# A helical minibinder at the loops of a flavodoxin

A surface that mixes exposed aromatic rings with carboxylates poses a chemical dilemma. Covering the rings is favorable, but stripping water from the neighboring polar groups is costly unless they receive new partners. The flavodoxin of Buchnera aphidicola subsp. Acyrthosiphon pisum presents such a site, built largely from loops, to a two-helix minibinder of 68 residues.

Target sequence: MKKIGIFFGSDTGNTEKIAKLIQKYIGDNVSCLYDISNTSQKDIEDFNFLIFGVPTWYYGEVQCDWDDFLPTLKKINFSNKIVALFGCGDQEDYSEYFCDAIGTIYDILKKNKANIIGKWSTEDYYFEQSKALLNKKYFYGLILDEDRQANKTEYRIKQWVKQIIPYFNTH

Starting binder: MSVEDLRRLEELLFRILRAAFRAYKAYRKATGGRPDPEVDEAFKDLFRRLERLMRLPHRRRKRLARRR

In silico complex, binder last:
């Protein structure tokens, strides 16, 4: 039985491509991949180990499939669940809203008792403001920029997966 | 072109993109998740072009705001 559920929202395919690459480094023998637009509440409830991929739209908005899912997400009890977050943003063109959707999802998960893992260093990012900040040194989750730093994406994914996999293995 | 004009253009283009994405979702449902590959790629190309159009007024507006 596969233990890890990867759930993503995607408009133009960037976040889907990243989710598939994350699955590659985790192993498709231990993980299932879901598009949030085709996801039920039960699909998420069936996993204790979750990865959510949430792209940020333009002015800090949650991608529309995730936005449509928010009422369902708010109903889920995450108290026995470990969740890692990743997201895409454009640190240059949308520097004031950099990956803000991660913050929106984080707040819901936190309220619903999730154990949120996978914080990520703010080093080598240039942005003005972000709702995805745990503090000045860390984002709540993995932050990727396919417009400015696409050449760093695979390395960042590798390092992040190494960081989070032990949490899934100990439970 | 003013900052207000650029903001309005961005808003209108974003509304078009949102509608196009919803049309794509409706298409995918109508095919039972088995889209014609040519139609699927045409939608994806539409999204790429709309996103590019949105970036132009956004970048110009940010440049004008930085001068202040």
């Amino acid at each position: 039985m596969k233990k890890i559920g990867i759930f993503f929202g995607s408009d133009t395919g960037n976040t889907e491509k990243i989710a598939k690459l994350i699955q590659k480094y985790i192993g498709d023998n231990v993980s299932c991949l879901y598009d949030i637009s085709n996801t039920s509440q039960k699909d998420i409830e069936d996993f204790n180990f979750l990865i959510f991929g949430v792209p940020t739209w333009y002015y800090g908005e949650v991608q529309c499939d995730w936005d449509d899912f928010l009422p369902t997400l708010k109903k889920i009890n995450f108290s026995n669940k470990i969740v890692a977050l990743f997201g895409c943003g454009d640190q240059e063109d949308y520097s004031e809203y950099f990956c803000d959707a991660i913050g929106t999802i984080y707040d819901i998960l936190k309220k619903n008792k999730a154990n949120i893992i996978g914080k990520w260093s703010t080093e080598d990012y240039y942005f003005e403001q972000s709702k995805a900040l745990l503090n000045k040194k860390y984002f709540y989750g993995l932050i990727l920029d396919e417009d400015r730093q696409a050449n760093k994406t695979e390395y960042r994914i590798k390092q992040w997966v190494k960081q989070i996999i032990p949490y899934f293995n100990t439970h | 072109m003013s900052v207000e004009d650029l903001r309005r253009l961005e808003e209108l283009l974003f509304r078009i993109l949102r509608a196009a994405f919803r049309a794509y979702k409706a298409y995918r449902k109508a095919t039972g998740g088995r889209p014609d590959p040519e139609v699927d790629e045409a939608f994806k190309d539409l999204f790429r072009r709309l996103e590019r159009l949105m970036r132009l007024p956004h970048r110009r507006r940010k440049r004008l705001a930085r001068r202040r």

All structures and binding effects here are computed; no binder has been made or assayed. Each step modifies the best design so far. Initially that is the starting binder, which cannot be placed reliably on the target, so its residues have no assignable contacts.

## Step 1: K25Y, M54F, R55K, H58P

The binder's Lys25 in helix 1 and Met54 in helix 2 become aromatic, while Arg55 becomes lysine and His58 proline. Should these substitutions be made, recognition of the target is predicted to deteriorate, and they are dropped. The binding mode remains uncertain. Proline may disrupt helix 2, but its effect is not isolated.

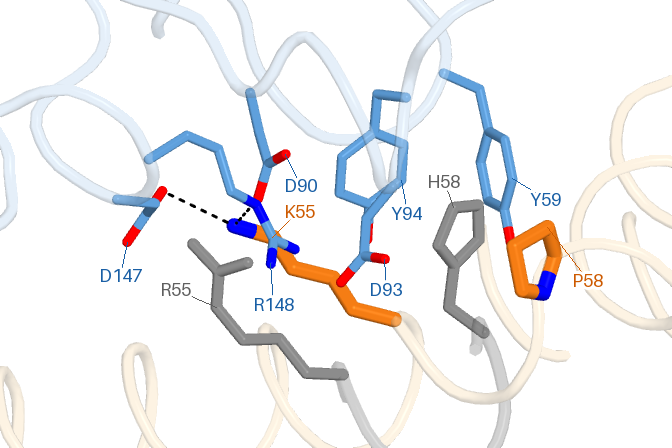
R55K and H58P near target Tyr59, Asp93 and Tyr94, with old side chains in gray, new ones in orange and target residues in blue. Here and below, any dashes link polar atoms that lie close in one sampled model; the text goes by what most predictions agree on, which may be fewer bonds.

## Step 2: F14I, R22S, R55K, H58R

Helix 1 gives up a ring at Phe14 and a charge at Arg22, while helix 2 receives lysine at 55 and arginine at 58. When introduced into this binder, the set has little effect on predicted binding and is not kept. No dependable interface emerges.

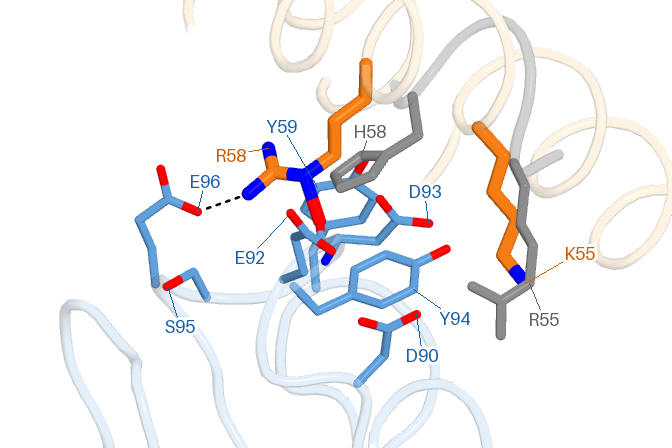
H58R and R55K with target Tyr59, Glu92, Asp93, Tyr94 and Glu96.

## Step 3: E10T, F21Y, F47R, K62Y

In helix 1, Glu10 loses its charge and Phe21 gains a hydroxyl; in helix 2, Phe47 turns basic and Lys62 aromatic. Introducing these substitutions is expected to leave binding about the same. The placement is still unresolved, and the starting binder stays.

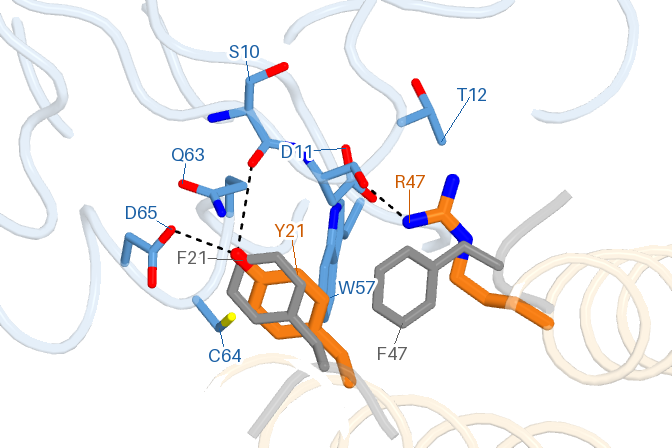
F21Y and F47R with target Asp11, Thr12, Trp57 and Cys64.

## Step 4: E11D, K25N, R59N

The binder's Glu11 in helix 1 is shortened, and asparagine replaces a cation in each helix, Lys25 and Arg59. With these changes, modelled recognition continues essentially unaltered, and they are set aside. Without a credible complex, this says little about the value of either charge.

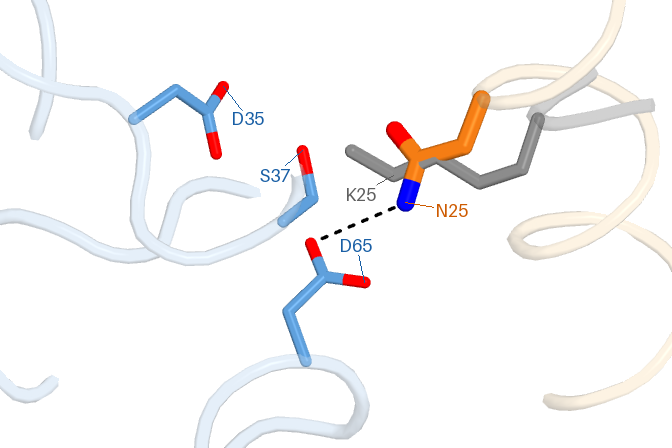
K25N with target Asp35, Ser37 and Asp65.

## Step 5: V3A, M54Q, L64A

Val3 in helix 1 and Leu64 in helix 2 shrink to alanine, and the binder's Met54 becomes a polar amide. Together they have no appreciable effect on computed binding and are not retained. The binder still lacks a settled position.

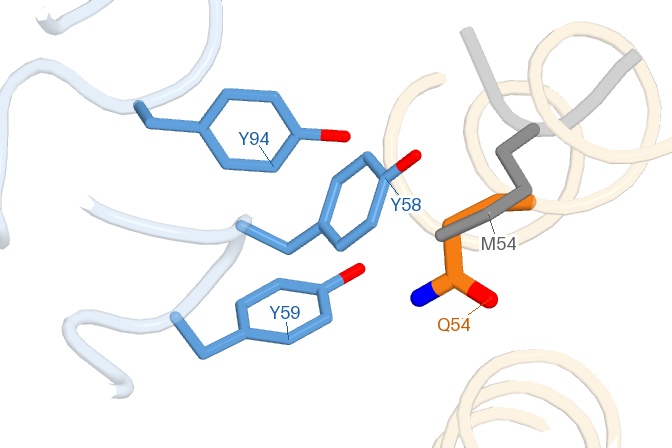
M54Q with target Tyr58, Tyr59 and Tyr94.

## Step 6: F21Y, H58F

Two binder rings change polarity: Phe21 in helix 1 becomes tyrosine, and His58 in helix 2 becomes phenylalanine. Introducing the pair leaves predicted binding much as it is, with no trustworthy contacts. The starting binder remains the best design so far.

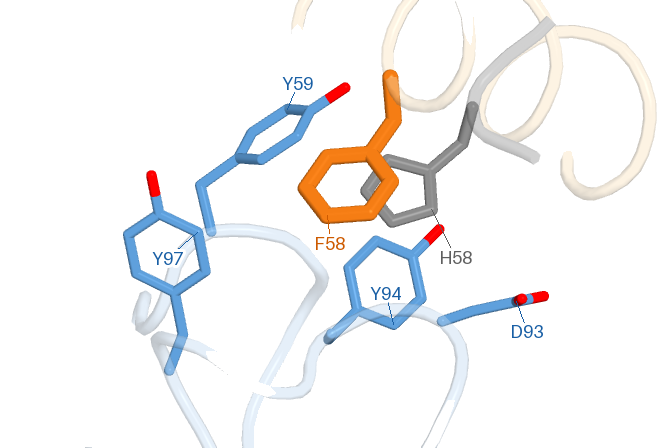
H58F with target Tyr59, Asp93, Tyr94 and Tyr97.

## Step 7: F14H, L17H

Phe14 and Leu17, hydrophobic residues about a turn apart on the binder's first helix, both become histidine. Should both substitutions be made, recognition is predicted to improve, and they are carried forward.

A defined interface now appears. His14 lies against target Tyr58 and hydrogen-bonds to target Glu61. His17 contacts target Trp57 and Tyr58, with a hydrogen bond to the latter. Imidazole plausibly suits this patch because it can cover an aromatic ring while also satisfying polar groups, which the original side chains cannot do. The gain belongs to the pair, since neither is introduced alone.

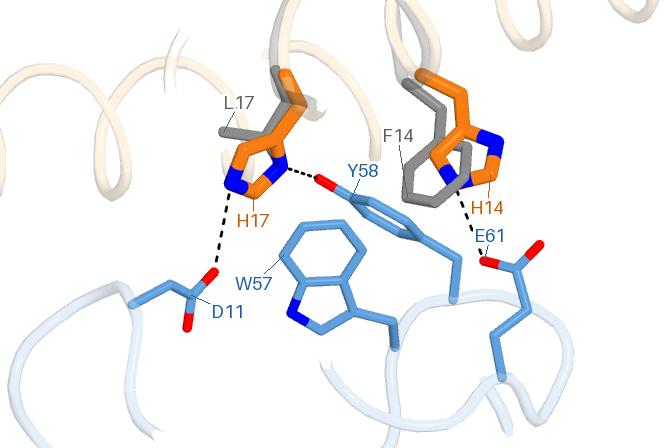
F14H and L17H with target Asp11, Trp57, Tyr58 and Glu61.

## Step 8: R18W, R48Q, E51S, M54L

Tryptophan replaces Arg18 of helix 1, which rests against target Trp57. In helix 2, glutamine replaces Arg48, which touches target Thr12 and hydrogen-bonds to its backbone; serine replaces Glu51, near the like charge of target Asp11; and leucine replaces Met54, which meets target Tyr58 and Tyr59.

When introduced into this binder, the set impairs predicted binding and is discarded. The complex becomes uncertain again. Disturbing existing contacts may outweigh any relief of charge repulsion.

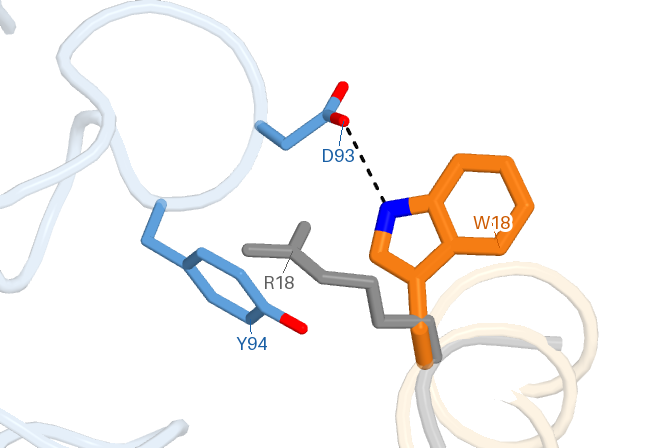
R18W with target Asp93 and Tyr94, the previous binder superimposed on the new pose.

## Step 9: A30L, V39I, D40E, R68Q

Ala30 in helix 1 and Val39 and Asp40 in helix 2 grow larger, while the binder's terminal Arg68 loses its charge. None touches the target consistently. Introducing these substitutions raises predicted binding greatly, and all are kept.

The new residues also make no lasting contact, but the interface shifts. Binder His14 gives up its hydrogen bond to target Glu61, gaining a backbone hydrogen bond to target Tyr58 and contact with Tyr59. Binder Arg18 leaves target Trp57 for a salt bridge with Glu61, and binder Phe21 loses contact with target Asp65. Altered helix stability or packing could be responsible, though the contacts do not establish a cause.

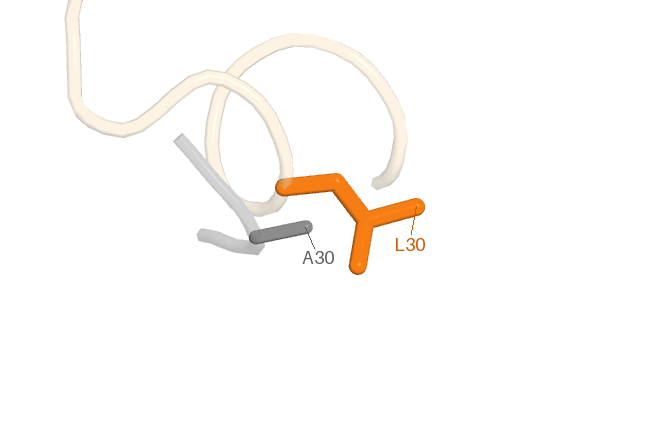
A30L, with no target residue near enough to draw.

## Step 10: V3A, D45E, P57V

Val3 in helix 1 becomes alanine; in helix 2, Asp45 becomes glutamate and Pro57 valine. None has a steady partner on the target. With these substitutions, recognition is expected to improve, and the variant becomes the best design so far.

The replacements likewise have no steady partners, although binder Glu10 now leans on target Tyr59. Each change favors helix formation, especially the removal of proline, so a better organized scaffold is a reasonable inference.

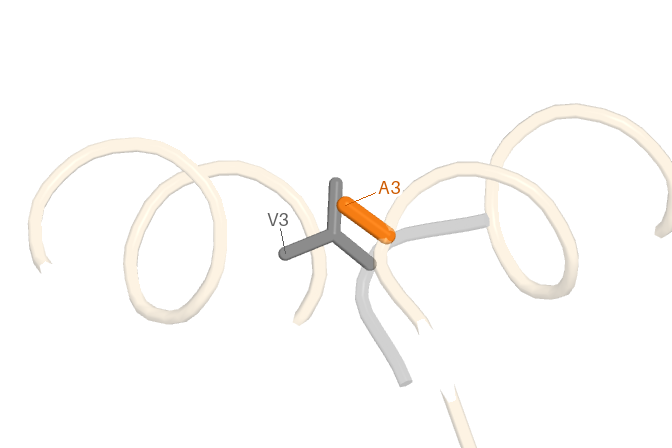
V3A, with no target residue within drawing range.

## Step 11: H14F, M54E, R61Y

Binder His14, which contacts target Tyr58 and Tyr59, reverts to phenylalanine. In helix 2, Met54, against target Tyr58, becomes glutamate, and Arg61, grazing target Tyr59, becomes tyrosine. In this binder, the combination impairs modelled binding and is dropped.

Phe14 still meets both target tyrosines but lacks the backbone hydrogen bond to Tyr58. Glu54 touches and hydrogen-bonds to target Tyr58, while Tyr61 finds no regular partner. Among other shifts, binder His17 loses target Trp57, and binder Arg18 loses its own backbone hydrogen bond to Tyr58. Helix 1 may therefore sit less favorably, and an added carboxylate may be unwelcome on this acidic surface.

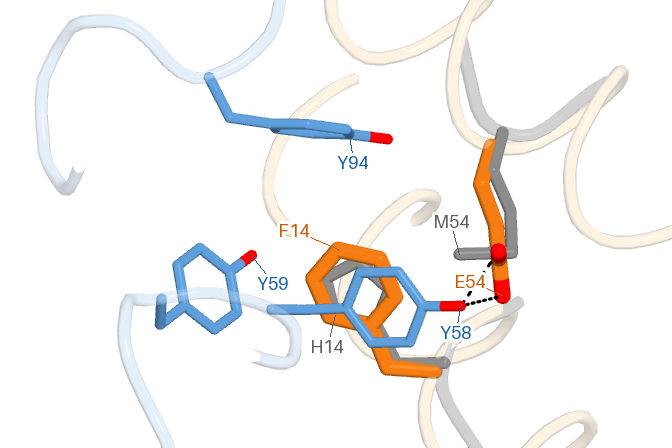
H14F and M54E with target Tyr58, Tyr59 and Tyr94.

## Step 12: H17Q, A19I

Glutamine replaces binder His17, the partner of target Trp57 and Tyr58. Isoleucine replaces Ala19, also in helix 1 but without a persistent contact. Introducing the pair lowers predicted binding sharply, and it is not kept.

The binder can no longer be placed with confidence. Glutamine can hydrogen-bond but has no ring, suggesting that polarity alone is insufficient here, although the bulkier Ile19 may also contribute.

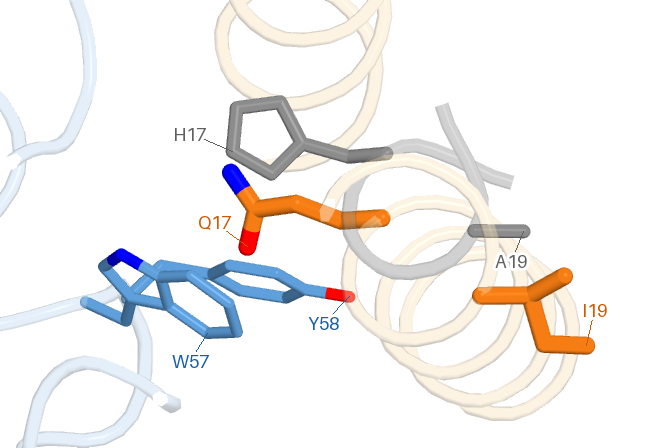
H17Q and A19I with target Trp57 and Tyr58.

## Step 13: E10K, H14L, M54N, R61Y

Binder Glu10, hydrogen-bonded to target Tyr59, reverses charge, and His14, against target Tyr58 and Tyr59, becomes leucine. In helix 2, Met54, beside Tyr58, becomes asparagine, and Arg61, at the edge of Tyr59, becomes tyrosine. Should these substitutions be made, computed recognition deteriorates, so the best design so far stands.

Lys10 touches target Tyr59 without the hydrogen bond, Leu14 meets target Tyr58 and Glu61, and Tyr61 has no stable contact. Asn54 stays against target Tyr58 and hydrogen-bonds to Tyr59 and Tyr94. Binder Arg18 moves its salt bridge from target Glu61 to Asp67, and positions 14 and 18 lose their backbone hydrogen bonds to Tyr58. The new polar contacts apparently fail to repay those lost along helix 1.

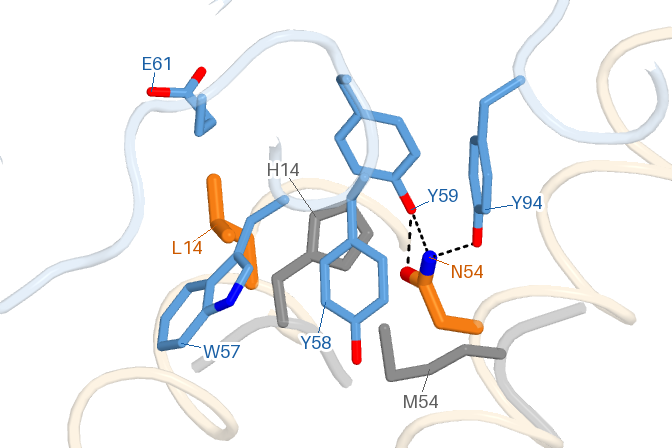
H14L and M54N with target Trp57, Tyr58, Tyr59, Glu61 and Tyr94.

## Step 14: H14M, E51K, M54Q

Binder His14 and Met54, both against target Tyr58, become methionine and glutamine. Glu51 in helix 2, which only brushes target Thr12, becomes lysine. When introduced together, they severely impair predicted binding and are discarded. No reliable complex remains. Changing both neighbors of Tyr58 may undo the fit, but the charge reversal cannot be excluded.

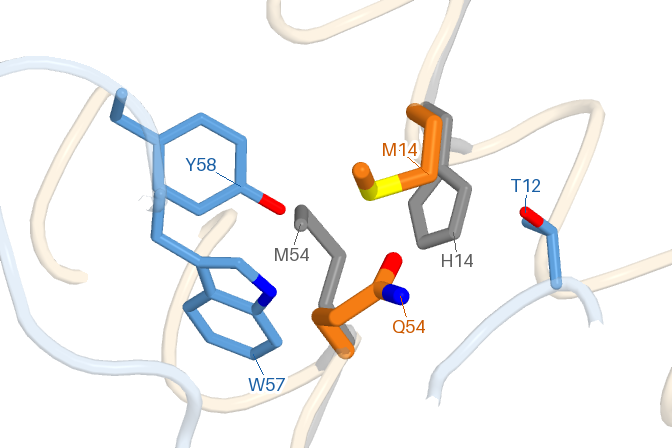
H14M and M54Q with target Thr12, Trp57 and Tyr58, the previous binder superimposed on the new pose.

## What the site asks of a binder

The best design overall comes from step 10 and carries V3A, F14H, L17H, A30L, V39I, D40E, D45E, P57V and R68Q. Its predicted binding is far better than that of the starting binder, with moderate confidence in the interface.

Final binder: MSAEDLRRLEELLHRIHRAAFRAYKAYRKLTGGRPDPEIEEAFKELFRRLERLMRLVHRRRKRLARRQ

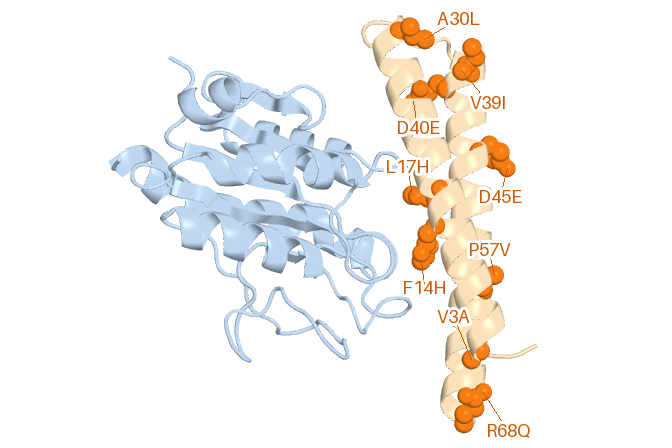
The final complex, with the target in pale blue, the binder in pale orange and side chains that differ from the start as orange spheres.

The predictions favor polar aromatic side chains against the target's Trp57, Tyr58 and Tyr59, supplied here by histidines at binder positions 14 and 17. Around them, binder Glu10 hydrogen-bonds to Tyr59, Met54 covers Tyr58, and Arg18 pairs with target Glu61. Binder Phe21 adds nonpolar contact around target Trp57 and Cys64, as Phe47 does at target Thr12.

Cations meet the acidic rim in the model. Binder Arg22 pairs with target Asp68, Lys25 with Asp35 and Asp65, Arg55 with Asp90, Asp93 and Asp147, Arg59 with Asp93, and Lys62 with Glu96. These basic residues are inherited from the starting binder, and their individual worth is untested.

The predictions also favor scaffold changes outside the interface, including a set that clears proline from helix 2. They disfavor combinations that make position 14 purely hydrophobic, remove the ring at 17, or replace Arg18 or Met54 in an established interface, though none of these effects is isolated. The preferred binder covers the target's rings while keeping hydrogen-bond partners beside them.